Scientist: The target is a DUF2835 domain-containing protein from a Gammaproteobacteria bacterium, possibly just one domain of it, and the binder is a nanobody.

The target sequence is MANKTYIFALDIDAEAYRRLYAGQVKDVLARATNGQNVRFPASALRCFVSHDGVQGVFEIEVSDDNRLLELRRKNHL

The starting nanobody is QVQLQESGGGLVQAGGSLRLSCAASGRTLSNYAIGWFRQAPGKEREFVAAIIWSGGDTYDADSVKGRFAISRDNAKNTVYLQMNSLKPEDTAVYYCAALNKYLDPTSPGGYAYWGQGTQVTVSS

Here is the predicted structure of the unmutated complex.
């Protein structure tokens, strides 16, 4: 079974990211380009955070049983 | 910053209808969802409904599905909660709130901006 990838945009401002980081909301919800919704843990965004939050176009790779394998920034907006 | 003000609460008999309004100001809502929550005395704040501003997608709690409808008016920067077939169990303070549209709209912890609340009382 092949891994799956999804592409989506994020524009999470610093205030929203602090609430995710503080554990008040554990998951990010994004709509992929293929129309599917993707839910993943906020911790996956940690290395992409700036003082303005998280912005960009991202690609998420998951296993065929939907385990998160990798999150990559494709474009910086 | 987003600032929110609820209105439209009041006393209504069971089976009646009421429309709540949530007027937003401060910045454009295109990156936000607006949600309604309610809190009865002695109970936790409960998700009621939410709308993603830019796309118009809506979410309803099972307890209000088919009875309440959320909508928006872009020109007035206002979200409405139409409440029909009201029951005494719907009695609560109703709050509108705003969050980044990429956060789960059913979770109150993600909402950064809250109104002051409006009381809805449904009598038997």
């Amino acid at each position: 079974m092949a891994n799956k990838t999804y592409i989506f945009a994020l524009d999470i401002d610093a205030e929203a990211y602090r609430r995710l980081y503080a554990g008040q909301v554990k998951d990010v919800l994004a709509r992929a380009t293929n129309g599917q919704n993707v839910r993943f843990p906020a911790s996956a965004l940690r290395c992409f955070v700036s003082h303005d939050g998280v912005q960009g176009v991202f690609e998420i790779e998951v296993s065929d049983d939907n385990r998160l394998l990798e999150l990559r920034r494709k474009n910086h907006l | 910053q987003v600032q929110l003000q609820e209105s439209g609460g009041g006393l209504v008999q069971a089976g009646g209808s009421l429309r709540l309004s949530c007027a937003a100001s401060g910045r454009t809502l295109s990156n936000y969802a607006i949600g309604w929550f309610r809190q009865a005395p002695g109970k936790e704040r409960e998700f009621v409904a939410a709308i993603i501003w830019s796309g118009g997608d809506t979410y309803d709690a099972d307890s209000v599905k088919g009875r309440f409808a959320i909508s928006r008016d872009n020109a007035k920067n206002t979200v409405y909660l139409q409440m029909n077939s009201l029951k005494p169990e719907d009695t609560a303070v109703y709050y509108c709130a705003a969050l980044n549209k990429y956060l789960d709209p059913t979770s109150p912890g993600g909402y950064a901006y809250w109104g002051q609340g409006t009381q809805v009382t449904v009598s038997s």

Numbering runs sequentially along each chain, with no antibody scheme. How does this design sit on the target?

Colleague: The prediction gives it no reliable placement. Every structure and outcome here comes from computation, not from experiment. Each round is compared with the best design so far, which we call the reference.

Scientist: The first round is L99->I, in the nanobody's CDR3. What does it do?

Colleague: With the pose unsettled, L99 has no contacts we can name. The replacement is predicted to stabilize the complex, and it becomes the reference. I99 makes no consistent contact with the target, so contacts don't explain the gain. Branching closer to the backbone may help shape the loop.

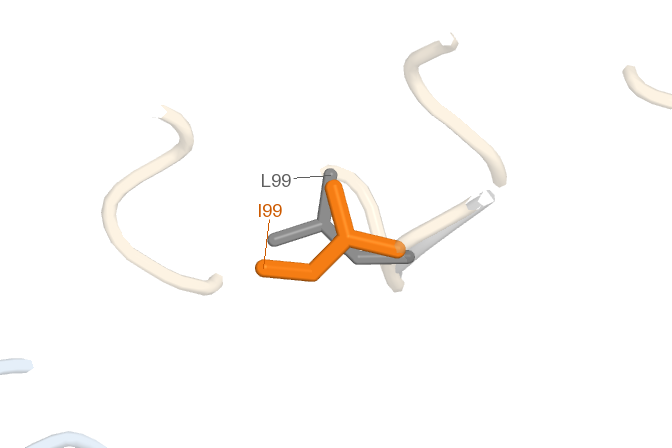
L99->I is shown with the old side chain gray and the new one orange; target residues, blue in the close-ups, are too distant to appear here. Throughout, dashed lines are the polar contacts of just the one model drawn; the text counts only contacts that most of the models share.

Scientist: What about G109->T, further along CDR3?

Colleague: G109 hydrogen-bonds through its backbone to R19, on a target helix. With threonine, predicted affinity is lower and the pose becomes uncertain, so glycine stays. The loop may need glycine's flexibility or small size here.

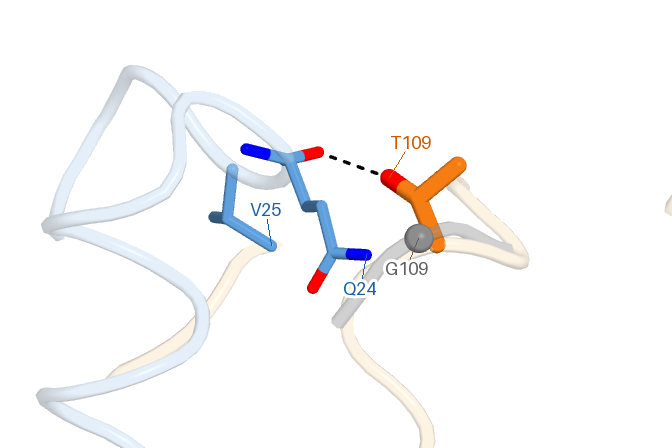
G109->T is shown beside target Q24 and V25.

Scientist: Next come Y59->F in CDR2 and Y111->H in CDR3, together.

Colleague: Y59 grazes target L29, and the backbone of Y111 hydrogen-bonds to target R19. The pair is predicted to destabilize the complex and is dropped. No dependable pose remains, and we can't tell whether the missing hydroxyl at 59 or the smaller ring at 111 is responsible.

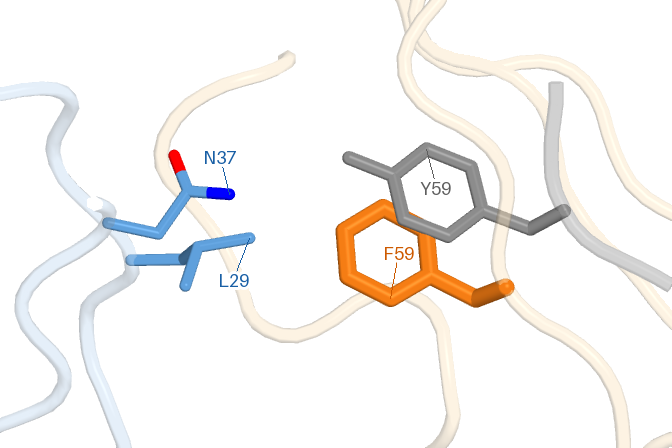
Y59->F is shown with target L29 and N37.

Scientist: And Y102->N, in the middle of CDR3?

Colleague: Y102 lies against the target strand from A9 to I12 and forms a backbone-to-backbone hydrogen bond with target L29. Predicted affinity is much higher with asparagine, giving a new reference. N102 keeps that bond and the contact with L10 and I12, and adds hydrogen bonds to the backbones of D11 and L29. Nearby, nanobody D104 pairs with the backbone of target D27 and P105 settles against L29, although S107 loses its bond to target Q24 and A112 leaves target E15. A short amide probably suits the site because it can satisfy exposed backbone groups on both strands while letting the loop draw close.

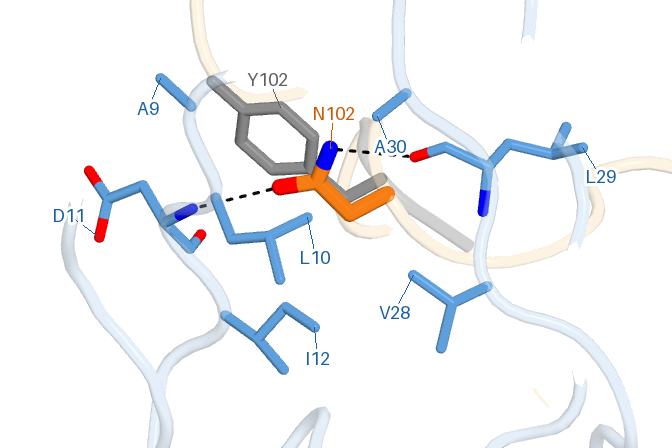
Y102->N is shown among target A9 through I12 and V28 through A30.

Scientist: What happens on either side of it, with K101->P and L103->F?

Colleague: K101 only brushes target L29, while L103 rests on a hydrophobic patch of target A16, L20 and V25. Together the replacements are predicted to destabilize the complex greatly, and neither is kept. P101 still brushes L29, and F103 reaches I12 as well. However, D104 loses its backbone pairing with D27, and P105 comes off L29. Either the rigid proline or the bulky ring could be displacing the loop.

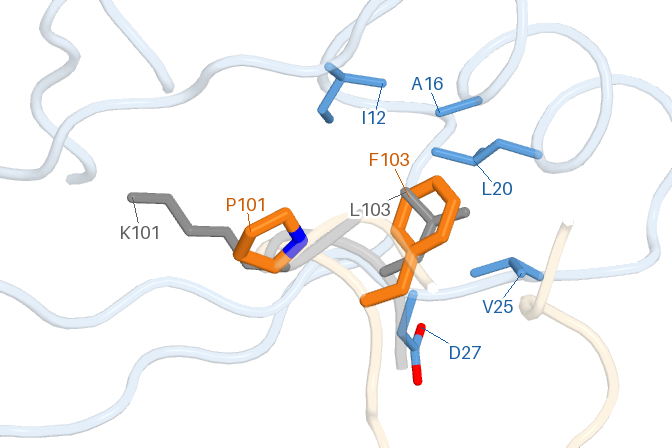
L103->F and K101->P are shown with target I12, A16, L20, V25 and D27.

Scientist: How about Y32->W in CDR1 with D104->S in CDR3?

Colleague: Y32 makes glancing contact with target D13. Besides its backbone pairing, D104 forms a salt bridge with target R39, but it also sits near the like charge of D27. Predicted affinity is essentially unchanged, so the reference stands. W32 finds no lasting partner. S104 keeps the backbone pairing, leans on D27 and hydrogen-bonds to R39. S107 regains Q24, while P105 loses L29.

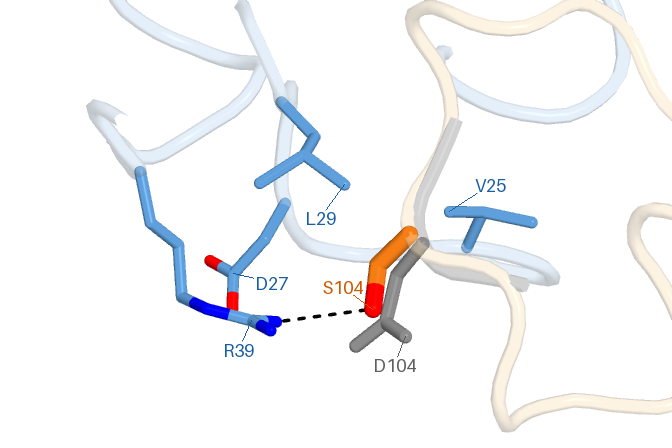
D104->S, from the paired replacement, is shown with target V25, D27, L29 and R39.

Scientist: And D104->S alone?

Colleague: It starts from the same aspartate, attracted by R39 and repelled by D27. The complex is predicted to be about as stable as before, and serine isn't adopted. The contacts shift as in the previous round, and nanobody Y59 also rests on L29. Relieving the repulsion may roughly offset giving up the salt bridge. The comparison also suggests that Y32->W matters little.

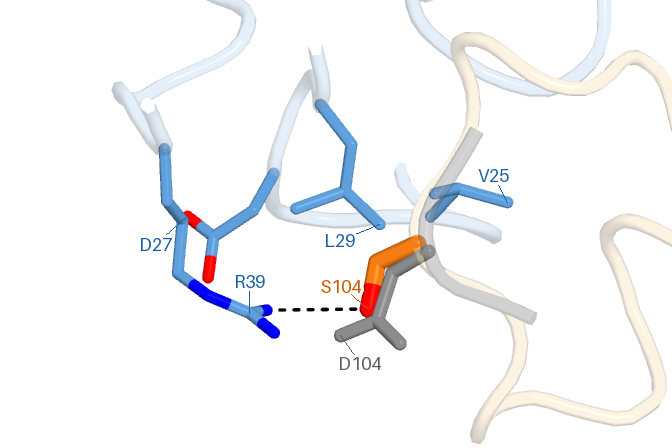
D104->S alone is shown with target V25, D27, L29 and R39.

Scientist: What does G110->T do in CDR3?

Colleague: G110 skims target R19, Q24 and V25. Threonine is predicted to destabilize the complex and is set aside. It presses on V25, but the backbone bonds from G109 to R19 and from D104 to D27 disappear. A side chain here may disturb how the loop lies.

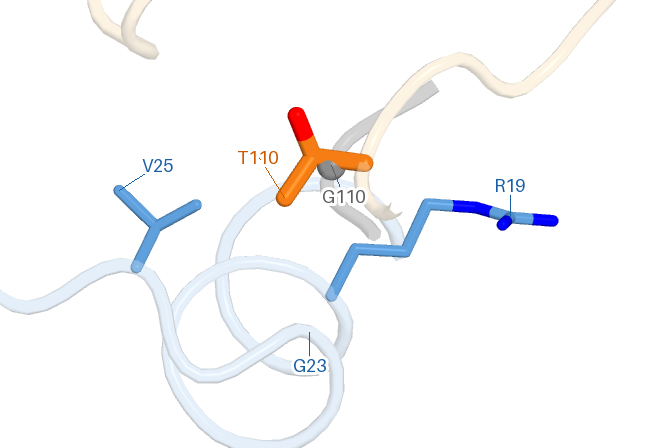
G110->T is shown with target R19, G23 and V25.

Scientist: Then N100->D, a CDR3 replacement of nearly the same shape?

Colleague: N100 hydrogen-bonds to the backbone of target D11 and sits against A16. Predicted affinity is much lower, so asparagine stays. D100 still meets A16, but the hydrogen bond is gone, its charge lies near target D13, and P105 loses L29. The likely reason is that aspartate lacks the amide's hydrogen-bond donor and brings negative charge to an already acidic spot.

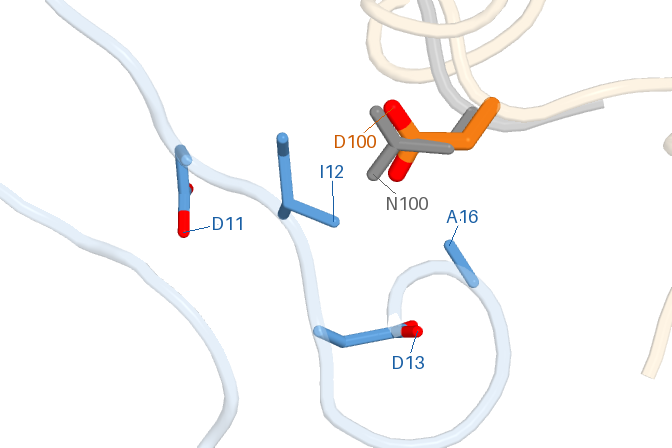
N100->D is shown with target D11, I12, D13 and A16.

Scientist: What about G110->P?

Colleague: This is again the glycine lightly touching R19, Q24 and V25. With proline, predicted affinity is lower, and the reference holds. P110 contacts V25, as threonine does, and no losses elsewhere explain the result. Both replacements restrict the backbone and add bulk, so glycine's freedom or small size may be what counts.

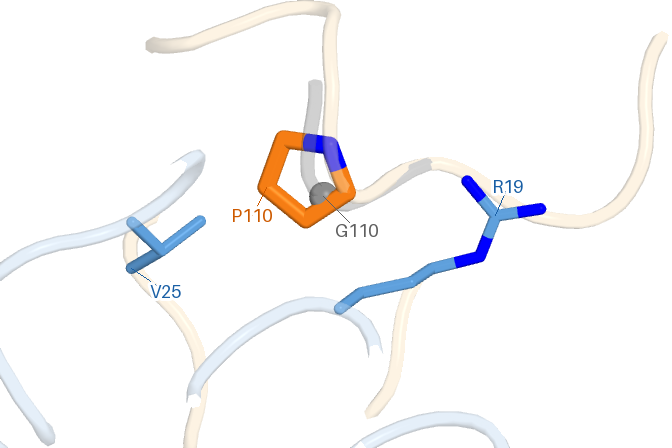
G110->P is shown with target R19 and V25.

Scientist: And its neighbor, with G109->I?

Colleague: G109 still has its backbone bond to target R19. Isoleucine is predicted to destabilize the complex and isn't retained. It preserves that bond and adds contact with target Q24, but D104 no longer pairs with D27. As with threonine at this position, a branched side chain probably fits the loop's shape poorly.

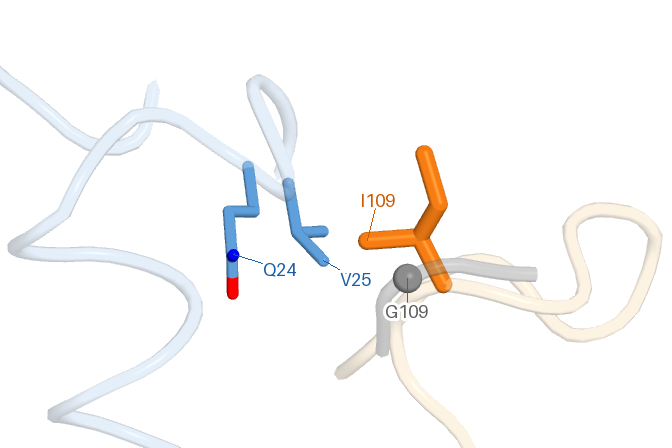
G109->I is shown beside target Q24 and V25.

Scientist: Next are D104->G and A112->S, both in CDR3.

Colleague: D104 pairs with the backbone of D27, lies near its charge and bridges to R39, while A112 just reaches target R19. Predicted affinity is higher, and both replacements enter the reference. G104 keeps the backbone pairing with neither the repulsion nor the salt bridge. S112 hydrogen-bonds to E15 on the target helix, S107 bonds to the backbone of Q24, and the backbone of Y111 bonds to R19. The new hydroxyl could help, as could a more flexible, uncharged position 104, but neither replacement appears alone.

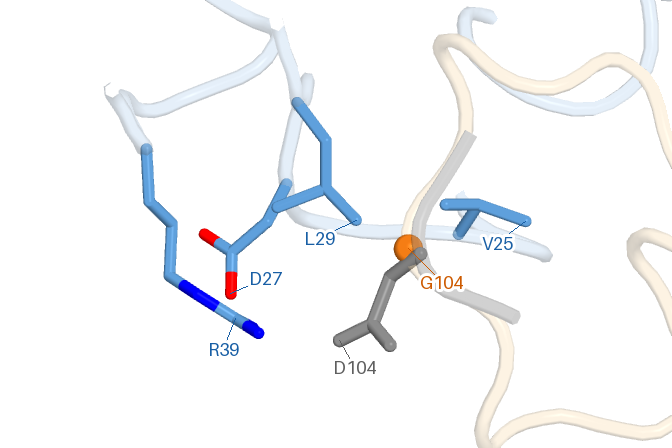
D104->G is shown with target V25, D27, L29 and R39.

Scientist: What follows from G109->V with S112->P?

Colleague: G109 holds target R19 through its backbone, and S112 hydrogen-bonds to target E15. The pair is predicted to destabilize the complex severely and is discarded. The nanobody has no trustworthy placement afterward. Valine is another branched residue at 109, and proline removes the hydroxyl while stiffening the backbone, so either could contribute.

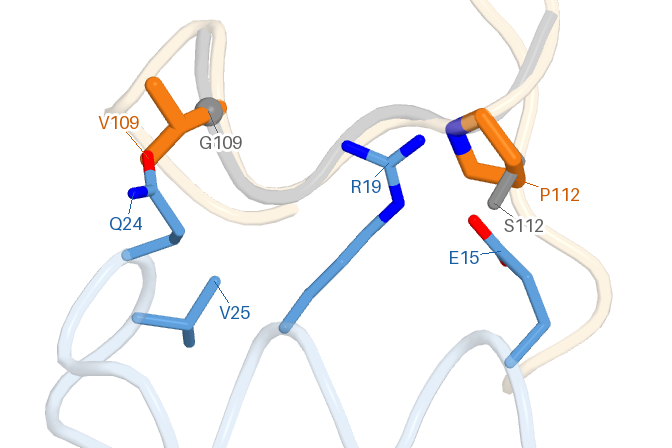
G109->V and S112->P are overlaid on the earlier design's pose, with target E15, R19, Q24 and V25.

Scientist: How does L103->E fare?

Colleague: In the current reference, L103 nestles against target I12, A16 and V25. Predicted affinity is far lower with glutamate, so leucine remains. There is no settled pose to inspect, but placing a charge on that nonpolar patch would probably cost hydration with nothing to repay it.

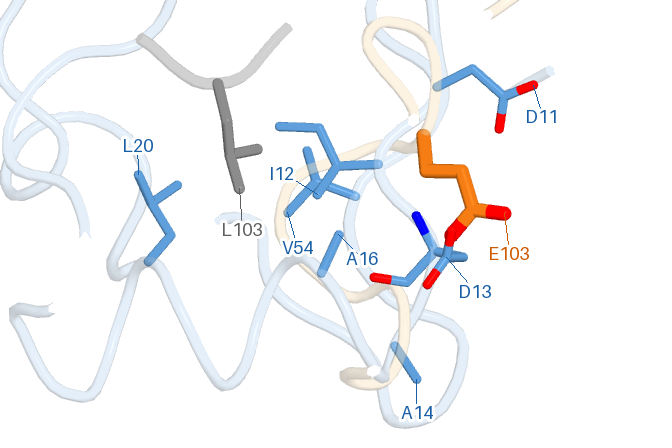
L103->E is overlaid on the earlier design's pose, with target D11 through A14, A16, L20 and V54.

Scientist: And Y59->V, back in CDR2?

Colleague: Y59 now lies against target L29. Valine is predicted to destabilize the complex sharply, and tyrosine stays. The pose becomes uncertain, and valine may simply be too short to reach L29. Phenylalanine was only tested alongside Y111->H, so the separate roles of ring and hydroxyl remain open.

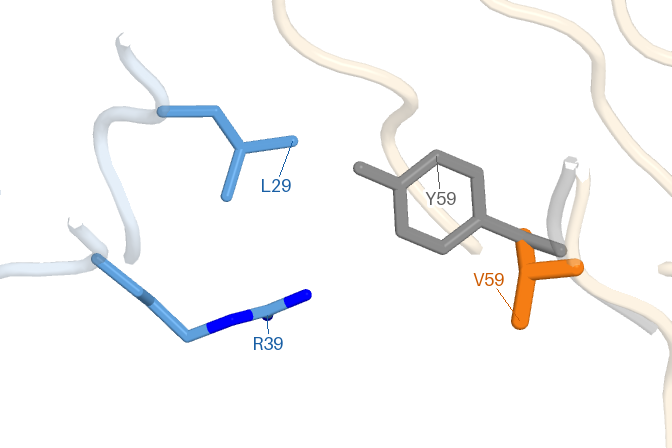
Y59->V is overlaid on the earlier design's pose, with target L29 and R39.

Scientist: What about L103->P?

Colleague: That replaces the leucine covering target I12, A16 and V25. Predicted affinity is again much lower, and the reference is unchanged. No convincing pose emerges. Proline is nonpolar but has less reach, and it could distort the backbone between N102 and G104, both of which pair with the target.

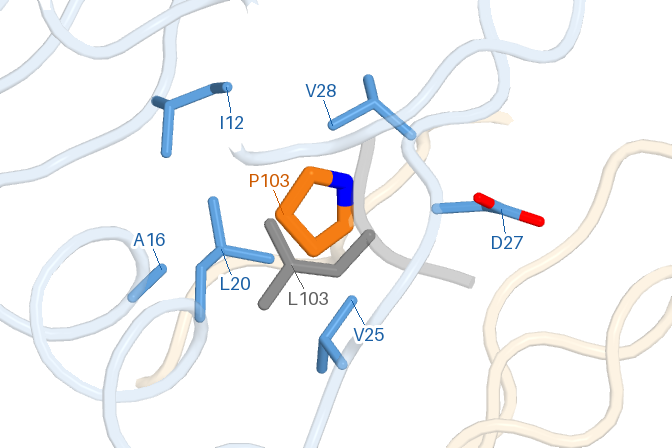
L103->P is shown with target I12, A16, L20, V25, D27 and V28.

Scientist: And L103->W?

Colleague: The same leucine contacts with I12, A16 and V25 are at stake. Tryptophan is predicted to destabilize the complex greatly and isn't kept. The placement is again unreliable, perhaps because the ring is too large. Taken with glutamate, proline and the paired phenylalanine replacement, this suggests the patch selects for size and shape as well as hydrophobicity.

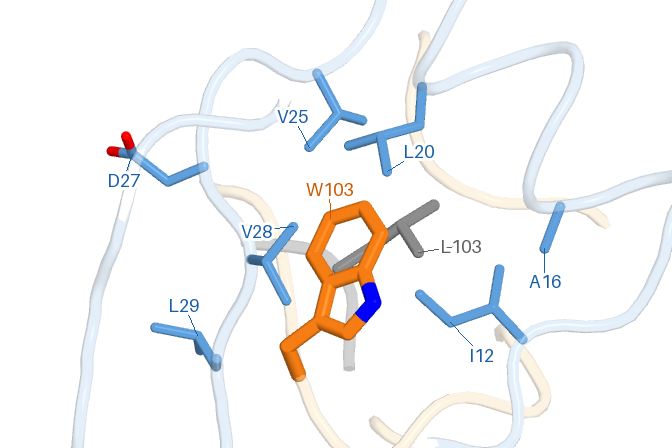
L103->W is overlaid on the earlier design's pose, with target I12, A16, L20, V25 and D27 through L29.

Scientist: Which design comes out best overall?

Colleague: The one carrying L99->I, Y102->N, D104->G and A112->S. Its predicted affinity is far higher than the starting design's, and its interface is modelled with confidence.

Its sequence is QVQLQESGGGLVQAGGSLRLSCAASGRTLSNYAIGWFRQAPGKEREFVAAIIWSGGDTYDADSVKGRFAISRDNAKNTVYLQMNSLKPEDTAVYYCAAINKNLGPTSPGGYSYWGQGTQVTVSS

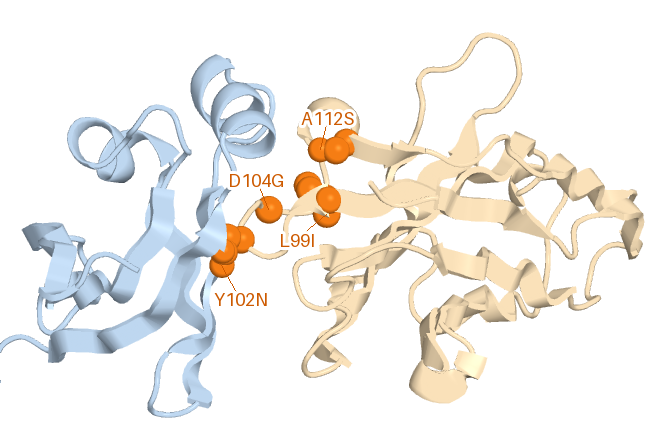
The final complex is shown with the target pale blue, the nanobody pale orange and the side chains that differ from the start as orange spheres.

Scientist: So what does this target want from a binder?

Colleague: The predictions favor a CDR3 that hydrogen-bonds to the target's exposed backbone around a closely fitted hydrophobic contact. That means neutral amides at nanobody positions 100 and 102, bonding to target D11 and, from 102, L29, with leucine at 103 on I12, A16 and V25. Position 104 pairs with D27 through its backbone and needs no charge. Glycine there is favored together with serine at 112, which reaches E15, and isoleucine is preferred at 99 despite lacking a steady contact.

Glycines at 109 and 110 suit the stretch where the backbones of G109 and Y111 meet target R19, while S107 bonds to Q24. Outside CDR3, tyrosine is favored at 59 against L29. Nanobody N31 also bonds to the backbone of D11, and D57 engages target R31 and N37, though neither is varied.

The predictions argue against negative charge at 100, a charged, rigid or oversized residue at 103, tyrosine's bulk at 102, and shortening 59 to valine. They also disfavor branched side chains at 109 and threonine or proline at 110, even when these add contact with the target.